# Fitting a Nanobody to a Helical Site on a DUF2513 Protein

A surface that mixes charged and nonpolar groups poses a double problem: a binder must cover the hydrocarbon without stranding the charges away from water or a polar partner. The target here, a DUF2513 domain-containing protein from an unclassified Fibrobacter, offered such a surface, a largely helical site with aspartates, glutamate and lysine beside phenylalanine, leucines and glycines. The binder was a 123-residue nanobody.

Target sequence: MKRDMDLIREIMQDIERTPAGEIWDGEKFAASRNRADVVYTVRLLEQHGFISECTDDTFNGIDFRGCRVDILPTGYDFLDASRNNTLWQKFKDKIKNETPAFTLKLAVELLFKMAGEGLLG

Starting nanobody: QVQLVESGGGLVQAGGSLRLSCTASGRTSSIGSVAWFRQAPGKERDRVSAITSIVDLTWYHDSVKGRFTISRDNAKNTVYLQMNSLKPEDTAVYYCAASLYHLAKPESRYQYWGQGTQVTVSS

Predicted structure:
Amino acid sequence: MKRDMDLIREIMQDIERTPAGEIWDGEKFAASRNRADVVYTVRLLEQHGFISECTDDTFNGIDFRGCRVDILPTGYDFLDASRNNTLWQKFKDKIKNETPAFTLKLAVELLFKMAGEGLLG
Amino acid sequence: QVQLVESGGGLVQAGGSLRLSCTASGRTSSIGSVAWFRQAPGKERDRVSAITSIVDLTWYHDSVKGRFTISRDNAKNTVYLQMNSLKPEDTAVYYCAASLYHLAKPESRYQYWGQGTQVTVSS
């Protein structure tokens, strides 16, 4: 399944906007979207260390856990690097023709390189 | 946890060079970035240079750009600061600091600190 960088950013920003002490409402986020894409993308973020584990398999499918999801250091790095919309569009343009072998890890490394010099300074 | 040990400080004449080393031990795989800070007497501590672990991104404060070079030797868990064309205003205690974040900017993002090493540049 092809990753959706815009969905990745939207999920991370929605988690970031969750008030302190509250649980991220992944079902509400998914209600206006393709749920399978949201679930796939959240699991991708868990696997790559952007967020703590926040999905659970149930008898009848996949459900978002009712526990607090934490944004991990790499997740915060991504939020910082992806916040500027002009840079975000340039980043997406650079990767839109990449082969299936171009991983999320490589995409994130490119984004960090494009944004990082400004963000480090 | 992570421990950082600086070395390479000392006294040098203006125009000279020094190479600072910062060797990390402990849970070093968690380090996202390393920076050098410096603090002159009566001044705030300022970030001088930084390097990330995920890409070869480096940053330099304008006051040292072109004179200082930060580099990493992953096999030795060591970050270096090569300081060339030193000036009396470079005199300070230099600190190595490490962050879990790759793109750490404010001092509060650096969780681990070395003890500091004195650099003195005589005129």

Residues are numbered sequentially along each chain, not by an antibody convention. All structures and changes in binding came from computation, and none from experiment. Each round modified the incumbent, the best design up to that point.

## Round 1: Y101G

Tyr101, in the binder's CDR3 loop, rested against target Pro73 and Tyr76. Grafting Y101G onto the starting design greatly loosened its predicted grip, and the mutation was dropped. No reliable bound arrangement emerged. Glycine probably cost nonpolar contact and may also have made the loop too flexible.

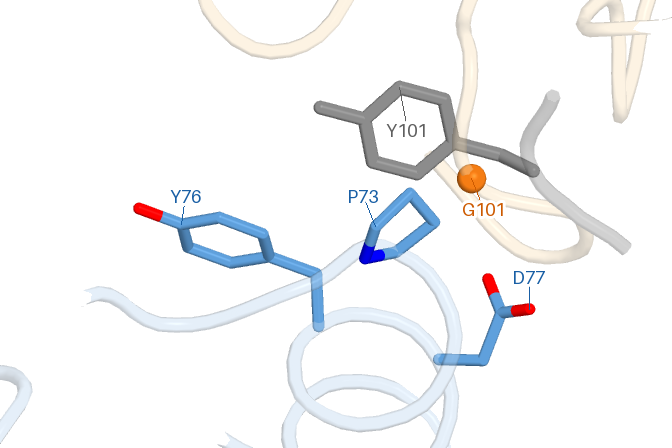
Y101G is shown beside target Pro73, Tyr76 and Asp77, with the old side chain gray, the new residue orange and the target blue. Only one of the repeated predictions is pictured each time, with dashes for its possible hydrogen bonds; some don't hold up in repeat predictions, and the text doesn't count them.

## Round 2: T58D

Thr58 in CDR2 only grazed target Leu120. Computed affinity following T58D turned out about the same, so threonine stayed. The aspartate made no lasting target contact, and binder Leu103 lost its contact with target Leu120. Position 58 seemed peripheral enough to tolerate a charge.

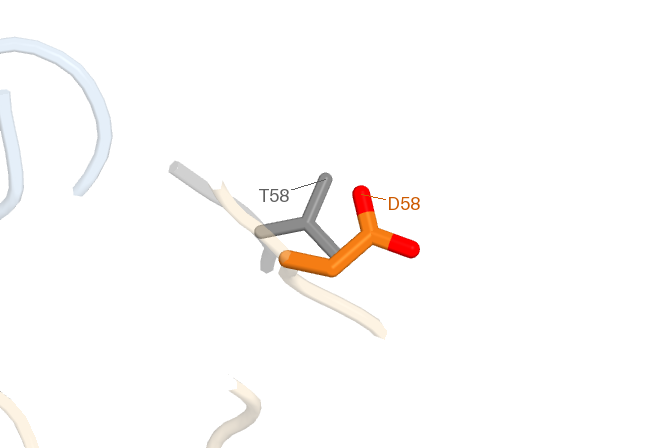
T58D is shown with no target residue near enough to draw.

## Round 3: L57Y

Leu57 in CDR2 lay against target Lys113 and Gly116. Engineered into the incumbent, L57Y weakened modelled binding and was discarded. Tyrosine touched target Gly116, Glu117 and Leu120 and hydrogen-bonded to the Glu117 backbone, while binder Tyr101 reached target Asp77. These added contacts did not explain the loss, although the ring may have fitted the helix less comfortably than an aliphatic chain.

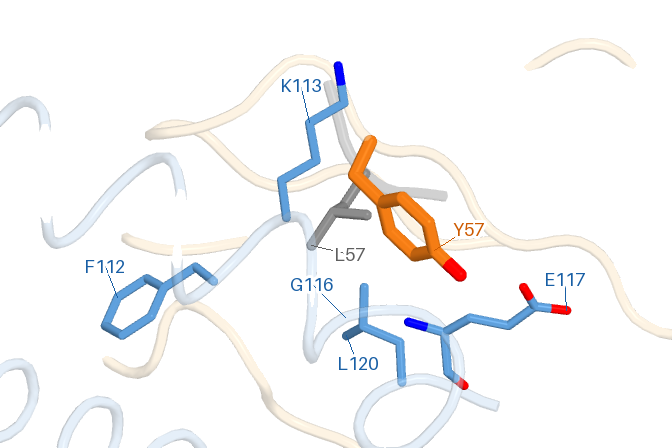
L57Y is shown with target Phe112, Lys113, Gly116, Glu117 and Leu120.

## Round 4: R109S

The binder's Arg109, in CDR3, formed a salt bridge with target Asp80. Introducing R109S sharply loosened the predicted grip, so arginine was retained. The variant could not be placed on the target with confidence. Serine, short and neutral, presumably could not replace a positive charge facing this acidic patch.

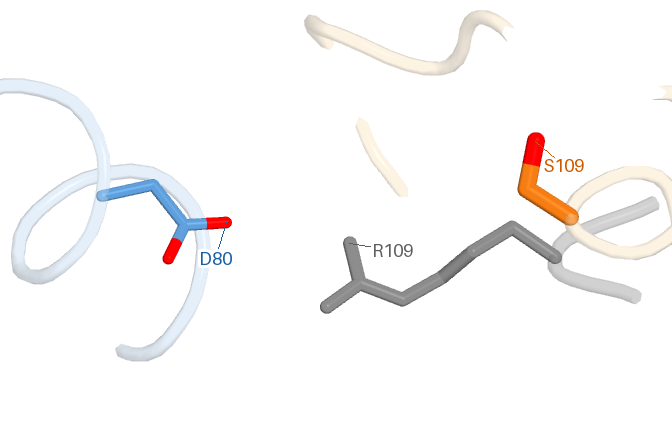
R109S is shown with target Asp80.

## Round 5: V55K, L57I, Y101E and R109I

In CDR2, Val55 touched target Glu109, and Leu57 touched target Lys113 and Gly116. In CDR3, Tyr101 met target Pro73 and Tyr76, and Arg109 paired with target Asp80. Predicted affinity following the four mutations turned out far lower, and none was kept. No dependable complex was obtained. Removing a positive charge and adding a negative one near the target's aspartates was a plausible cause, but the effects could not be separated.

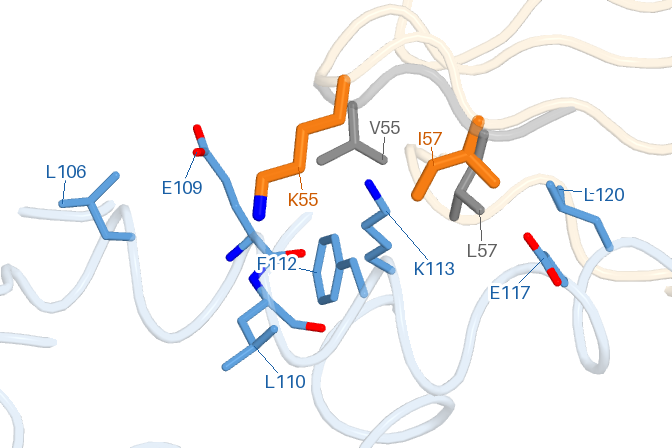
L57I and V55K are laid onto the earlier design's pose, near target Glu109, Phe112, Lys113 and Leu120.

## Round 6: T52V

Thr52 in CDR2 sat against target Leu120. Built into the incumbent, T52V tightened predicted binding and was carried forward. Valine only brushed that leucine. The backbone of binder Asp56 gained a hydrogen bond to target Lys113, while binder Leu57 and Leu103 lost contact with target Lys113 and Leu120, respectively. Exchanging a hydroxyl for a methyl group may have suited the nonpolar surroundings, though the contacts gave no clear explanation.

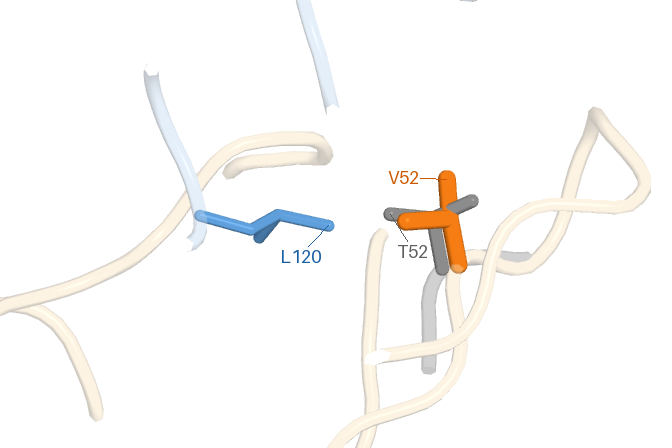
T52V is shown with target Leu120.

## Round 7: L57E, Y101H, H102Y and L103F

Binder Leu57 now touched target Gly116, Glu117 and Leu120, and binder Tyr101 touched target Pro73, Tyr76 and Asp77. In CDR3, His102 and Leu103 both hydrogen-bonded to target Asp77 and leaned on target Phe112. Grafting the four mutations onto the incumbent severely weakened its computed grip, and the set was rejected. The bound geometry was uncertain. A glutamate near target Glu117 could have been repelled, but any of the four might have contributed.

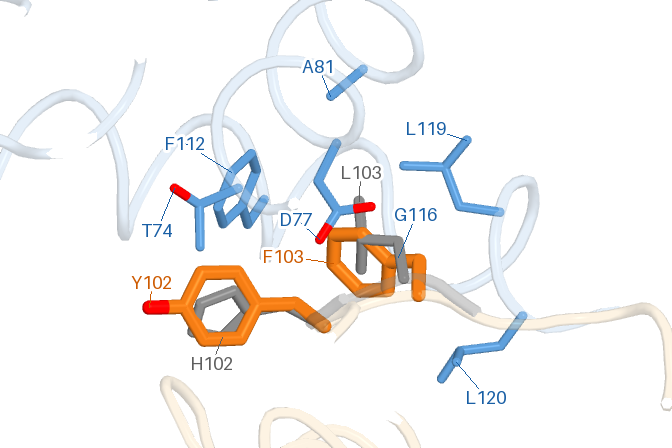
L103F and H102Y are shown with target residues including Thr74, Asp77, Phe112 and Leu119.

## Round 8: V34M, T58I, H102R and L103W

Val34 in CDR1 and Thr58 in CDR2 had no persistent target contact. Binder His102 and Leu103 both met target Asp77 and Phe112, bonding to the aspartate through their backbones and the histidine side chain. Modelled affinity following these mutations turned out higher, and all four entered the incumbent.

Arg102 kept the backbone bond and packing, and added a salt bridge to target Asp77 and a hydrogen bond to target Thr74. Trp103 hydrogen-bonded to the backbone of that aspartate and spread across target Asp77, Asp80, Phe112, Gly116, Leu119 and Leu120. Met34 made no steady contact, and Ile58 grazed target Leu120. Elsewhere in CDR2, Val52 and Val55 gained contacts while Ile54, Asp56 and Leu57 lost some. Charge pairing beside a broad indole ring offered a likely explanation, although this round isolated no single mutation.

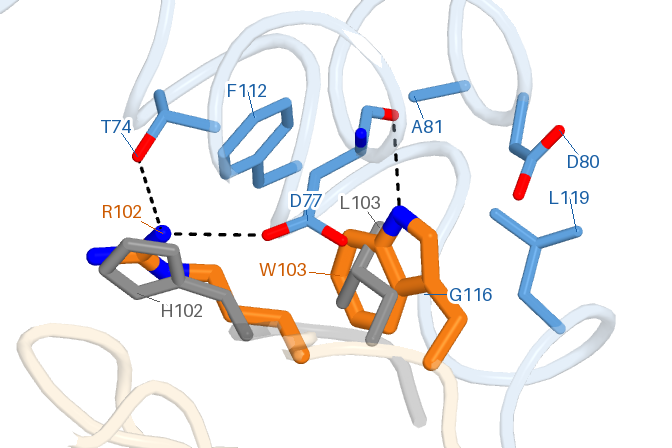
L103W and H102R are shown with target residues including Thr74, Asp77, Asp80, Phe112 and Leu119.

## Round 9: V55T, I58A, Y101W and R102H

Binder Val55 touched target Glu109 and Lys113, Ile58 grazed target Leu120, Tyr101 covered target Pro73 and Tyr76, and Arg102 engaged target Thr74, Asp77 and Phe112. Engineered together, the mutations greatly loosened predicted binding and were abandoned. His102 lacked the salt bridge and the bond to target Thr74, and binder Trp103 lost target Asp80. Thr55 shifted to target Phe112 and Lys113, while Ala58 and Trp101 kept their predecessors' partners. The missing charge and a hydroxyl beside phenylalanine were both possible causes.

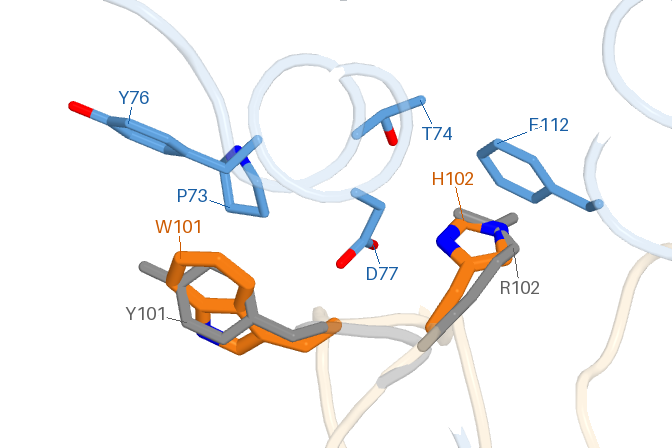
R102H and Y101W are shown with target Pro73, Thr74, Tyr76, Asp77 and Phe112.

## Round 10: V55P

Val55 in CDR2 lay against target Glu109 and Lys113. Grafting V55P onto the incumbent improved its predicted grip, and proline was adopted. The ring settled against target Phe112 and Lys113. It probably benefited from trading an acidic neighbour for an aromatic one, and its restricted backbone may have steadied the loop.

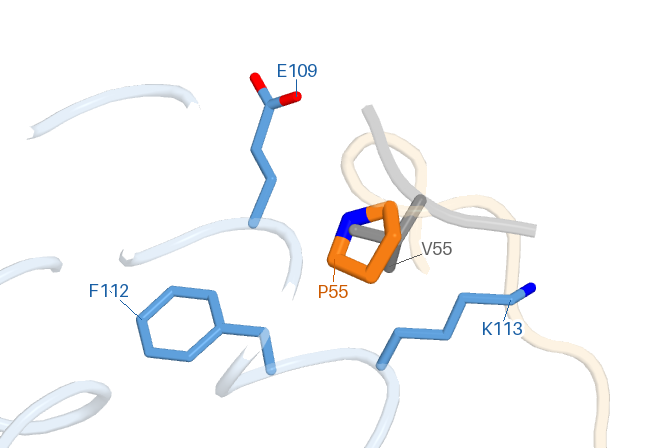
V55P is shown with target Glu109, Phe112 and Lys113.

## Round 11: Y101L

Binder Tyr101 still covered target Pro73 and Tyr76. Computed affinity following Y101L was essentially unchanged, and tyrosine remained. Leucine kept only the proline contact. Taken with the glycine result, this suggested that nonpolar bulk against target Pro73 mattered more than aromaticity.

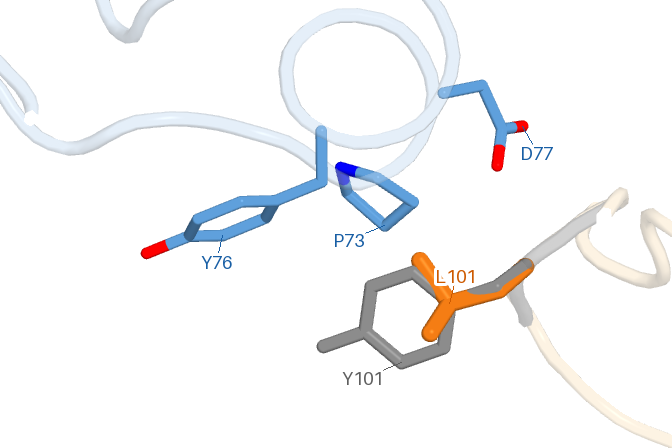
Y101L is shown with target Pro73, Tyr76 and Asp77.

## Round 12: L100R

Leu100 in CDR3 also touched target Pro73. Engineered into the incumbent, L100R roughly preserved modelled binding and was not taken up. Arginine maintained the contact, perhaps because its methylene groups could stand in for leucine while its charge stayed in water.

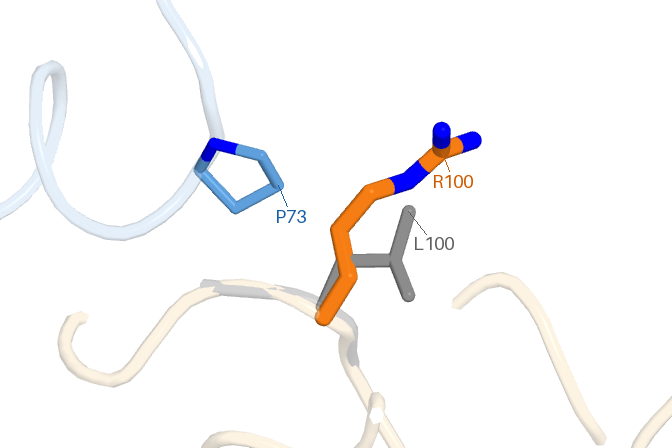
L100R is shown with target Pro73.

## Round 13: P55N

Binder Pro55 nestled against target Phe112 and Lys113. Placing P55N in the incumbent greatly loosened its expected grip, so proline stayed. Asparagine made only glancing contact with both residues. A polar amide was probably a poor partner for the phenyl ring and lysine's hydrocarbon stem, and the backbone restraint was gone too.

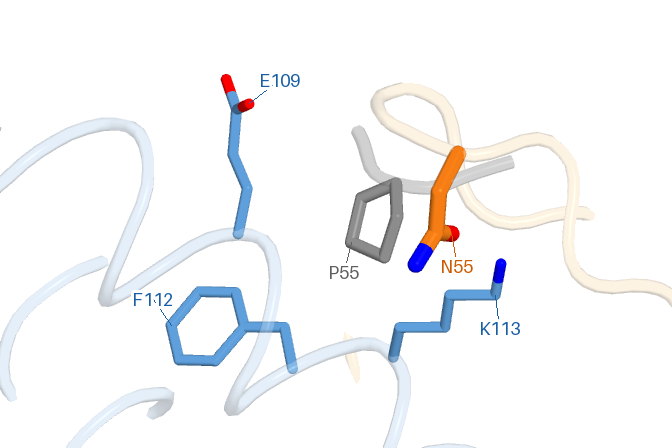
P55N is shown with target Glu109, Phe112 and Lys113.

## Round 14: W103S

Binder Trp103 spanned target Asp77, Asp80, Phe112, Gly116 and Leu119. Predicted affinity following W103S turned out far lower, and tryptophan was kept. Ser103 hydrogen-bonded to both aspartates and still touched target Phe112, but no longer reached target Gly116 or Leu119. New contacts from binder Pro55, Leu57 and Arg102 did not compensate. Broad nonpolar coverage apparently counted for more here than an extra hydrogen bond.

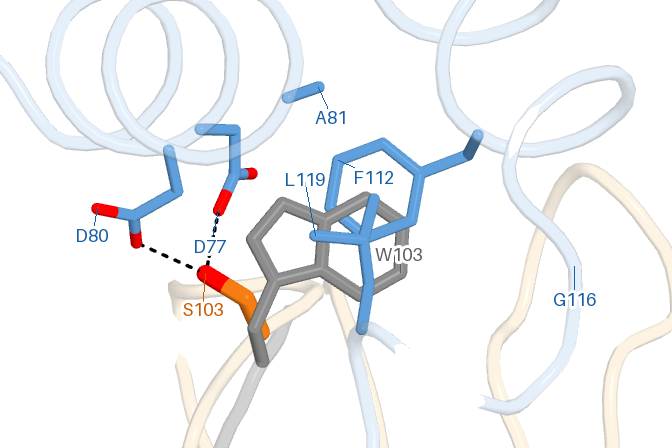
W103S is shown with target Asp77, Asp80, Ala81, Phe112, Gly116 and Leu119.

## Round 15: P55V, L57N, W59S and L100V

In CDR2, Pro55 met target Phe112 and Lys113, Leu57 met target Gly116, and Trp59 covered target Leu120 and Gly121. In CDR3, Leu100 touched target Pro73. Built into the incumbent, the four mutations drastically weakened computed binding and were discarded. No trustworthy pose resulted. Losing hydrophobic surface at binder positions 57 and 59 was a reasonable suspect, though neither mutation was tested alone.

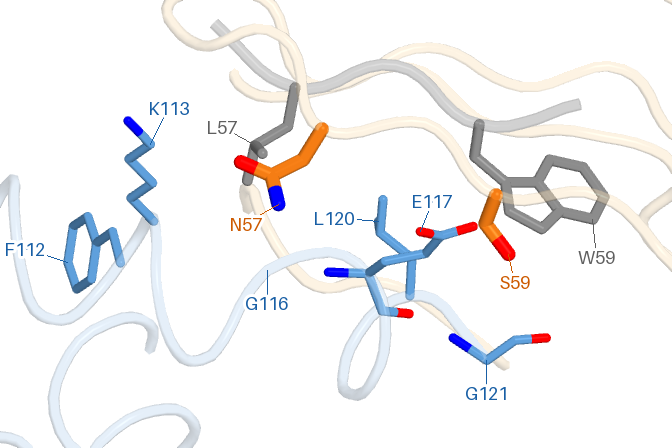
L57N and W59S are shown with target residues including Phe112, Gly116, Leu120 and Gly121.

## Round 16: I58T

Binder Ile58 lightly brushed target Leu120. Grafting I58T onto the incumbent left its predicted grip about the same, and isoleucine remained. Threonine made the same marginal contact. This reversion suggested that T58I had contributed little in round 8.

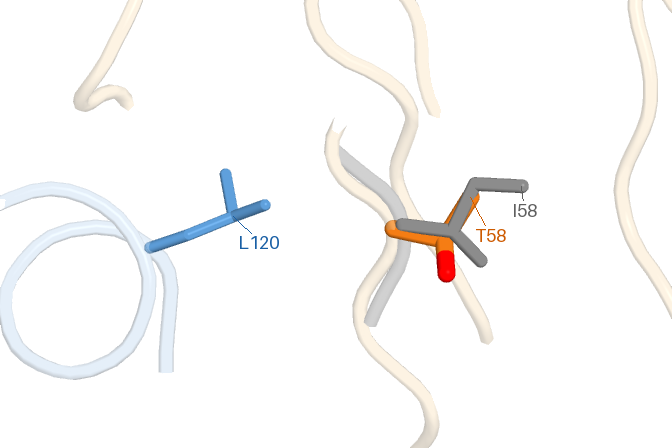
I58T is shown with target Leu120.

## Round 17: L57I

Binder Leu57 rested on target Gly116. Modelled affinity following L57I turned out much the same, so leucine stayed. Isoleucine touched target Lys113, Gly116 and Leu120, and binder Ala50 also reached that leucine. Either aliphatic isomer seemed able to cover the helix where glycine left it exposed.

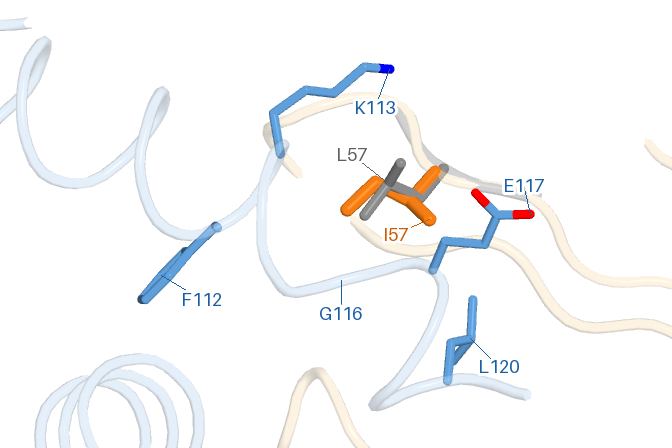
L57I is shown with target Phe112, Lys113, Gly116, Glu117 and Leu120.

## Round 18: P55A

The ring of binder Pro55 contacted target Phe112 and Lys113. Engineered into the incumbent, P55A loosened predicted binding and was rejected. Alanine merely grazed the lysine, although binder Ile54 gained target Phe112 and binder Trp103 gained target Leu120. The penalty was milder than with asparagine, consistent with a preference for nonpolar residues, among which proline offered both bulk and rigidity.

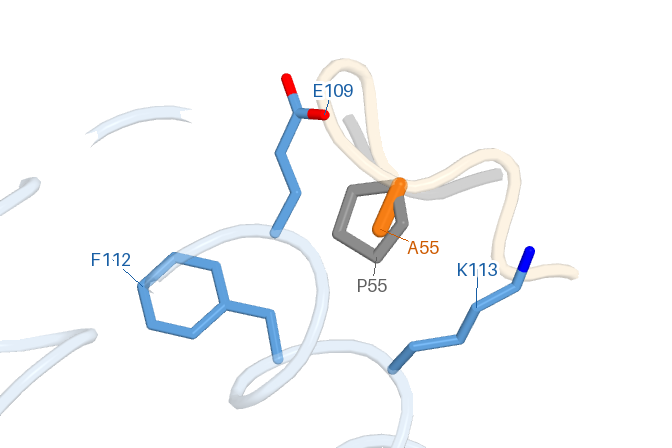
P55A is shown with target Glu109, Phe112 and Lys113.

## The final design

The best design was the one established in round 10, carrying V34M, T52V, V55P, T58I, H102R and L103W. It was predicted to bind far better than the starting nanobody, and its interface was modelled with confidence.

Final sequence: QVQLVESGGGLVQAGGSLRLSCTASGRTSSIGSMAWFRQAPGKERDRVSAIVSIPDLIWYHDSVKGRFTISRDNAKNTVYLQMNSLKPEDTAVYYCAASLYRWAKPESRYQYWGQGTQVTVSS

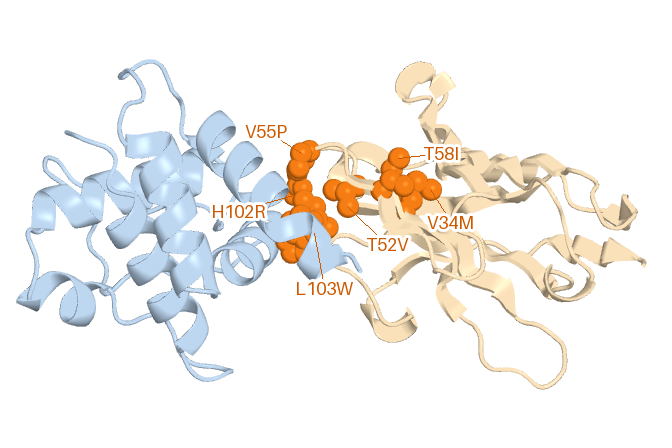
The final complex is shown with the target pale blue, the binder pale orange and the side chains that differ from the start as orange spheres.

## What this target wants from a binder

In CDR3, the predictions favored Arg102 paired with target Asp77, next to Trp103 reaching from the target's aspartates to its Phe112, Gly116 and Leu119. These two arrived together, so their shares of the gain remained unresolved. Position 101 needed a substantial side chain against target Pro73, with tyrosine or leucine serving, and position 100 accepted leucine or arginine. Binder Arg109 mattered in the starting design, although its salt bridge was not among the final contacts.

In CDR2, the predictions favored a nonpolar face: valine at 52, proline at 55, and leucine or isoleucine at 57, with position 58 tolerant. Binder Trp59, Lys105 and framework Arg47 engaged the target around Leu120, and binder Ile54 met target Glu109, but none was varied alone.

The predictions argued against small residues at 101 and 103, serine at 109, asparagine or alanine at 55, and tyrosine at 57. Extra contacts and hydrogen bonds were unreliable guides unless the side chain also suited the shape and polarity of the surface beneath it.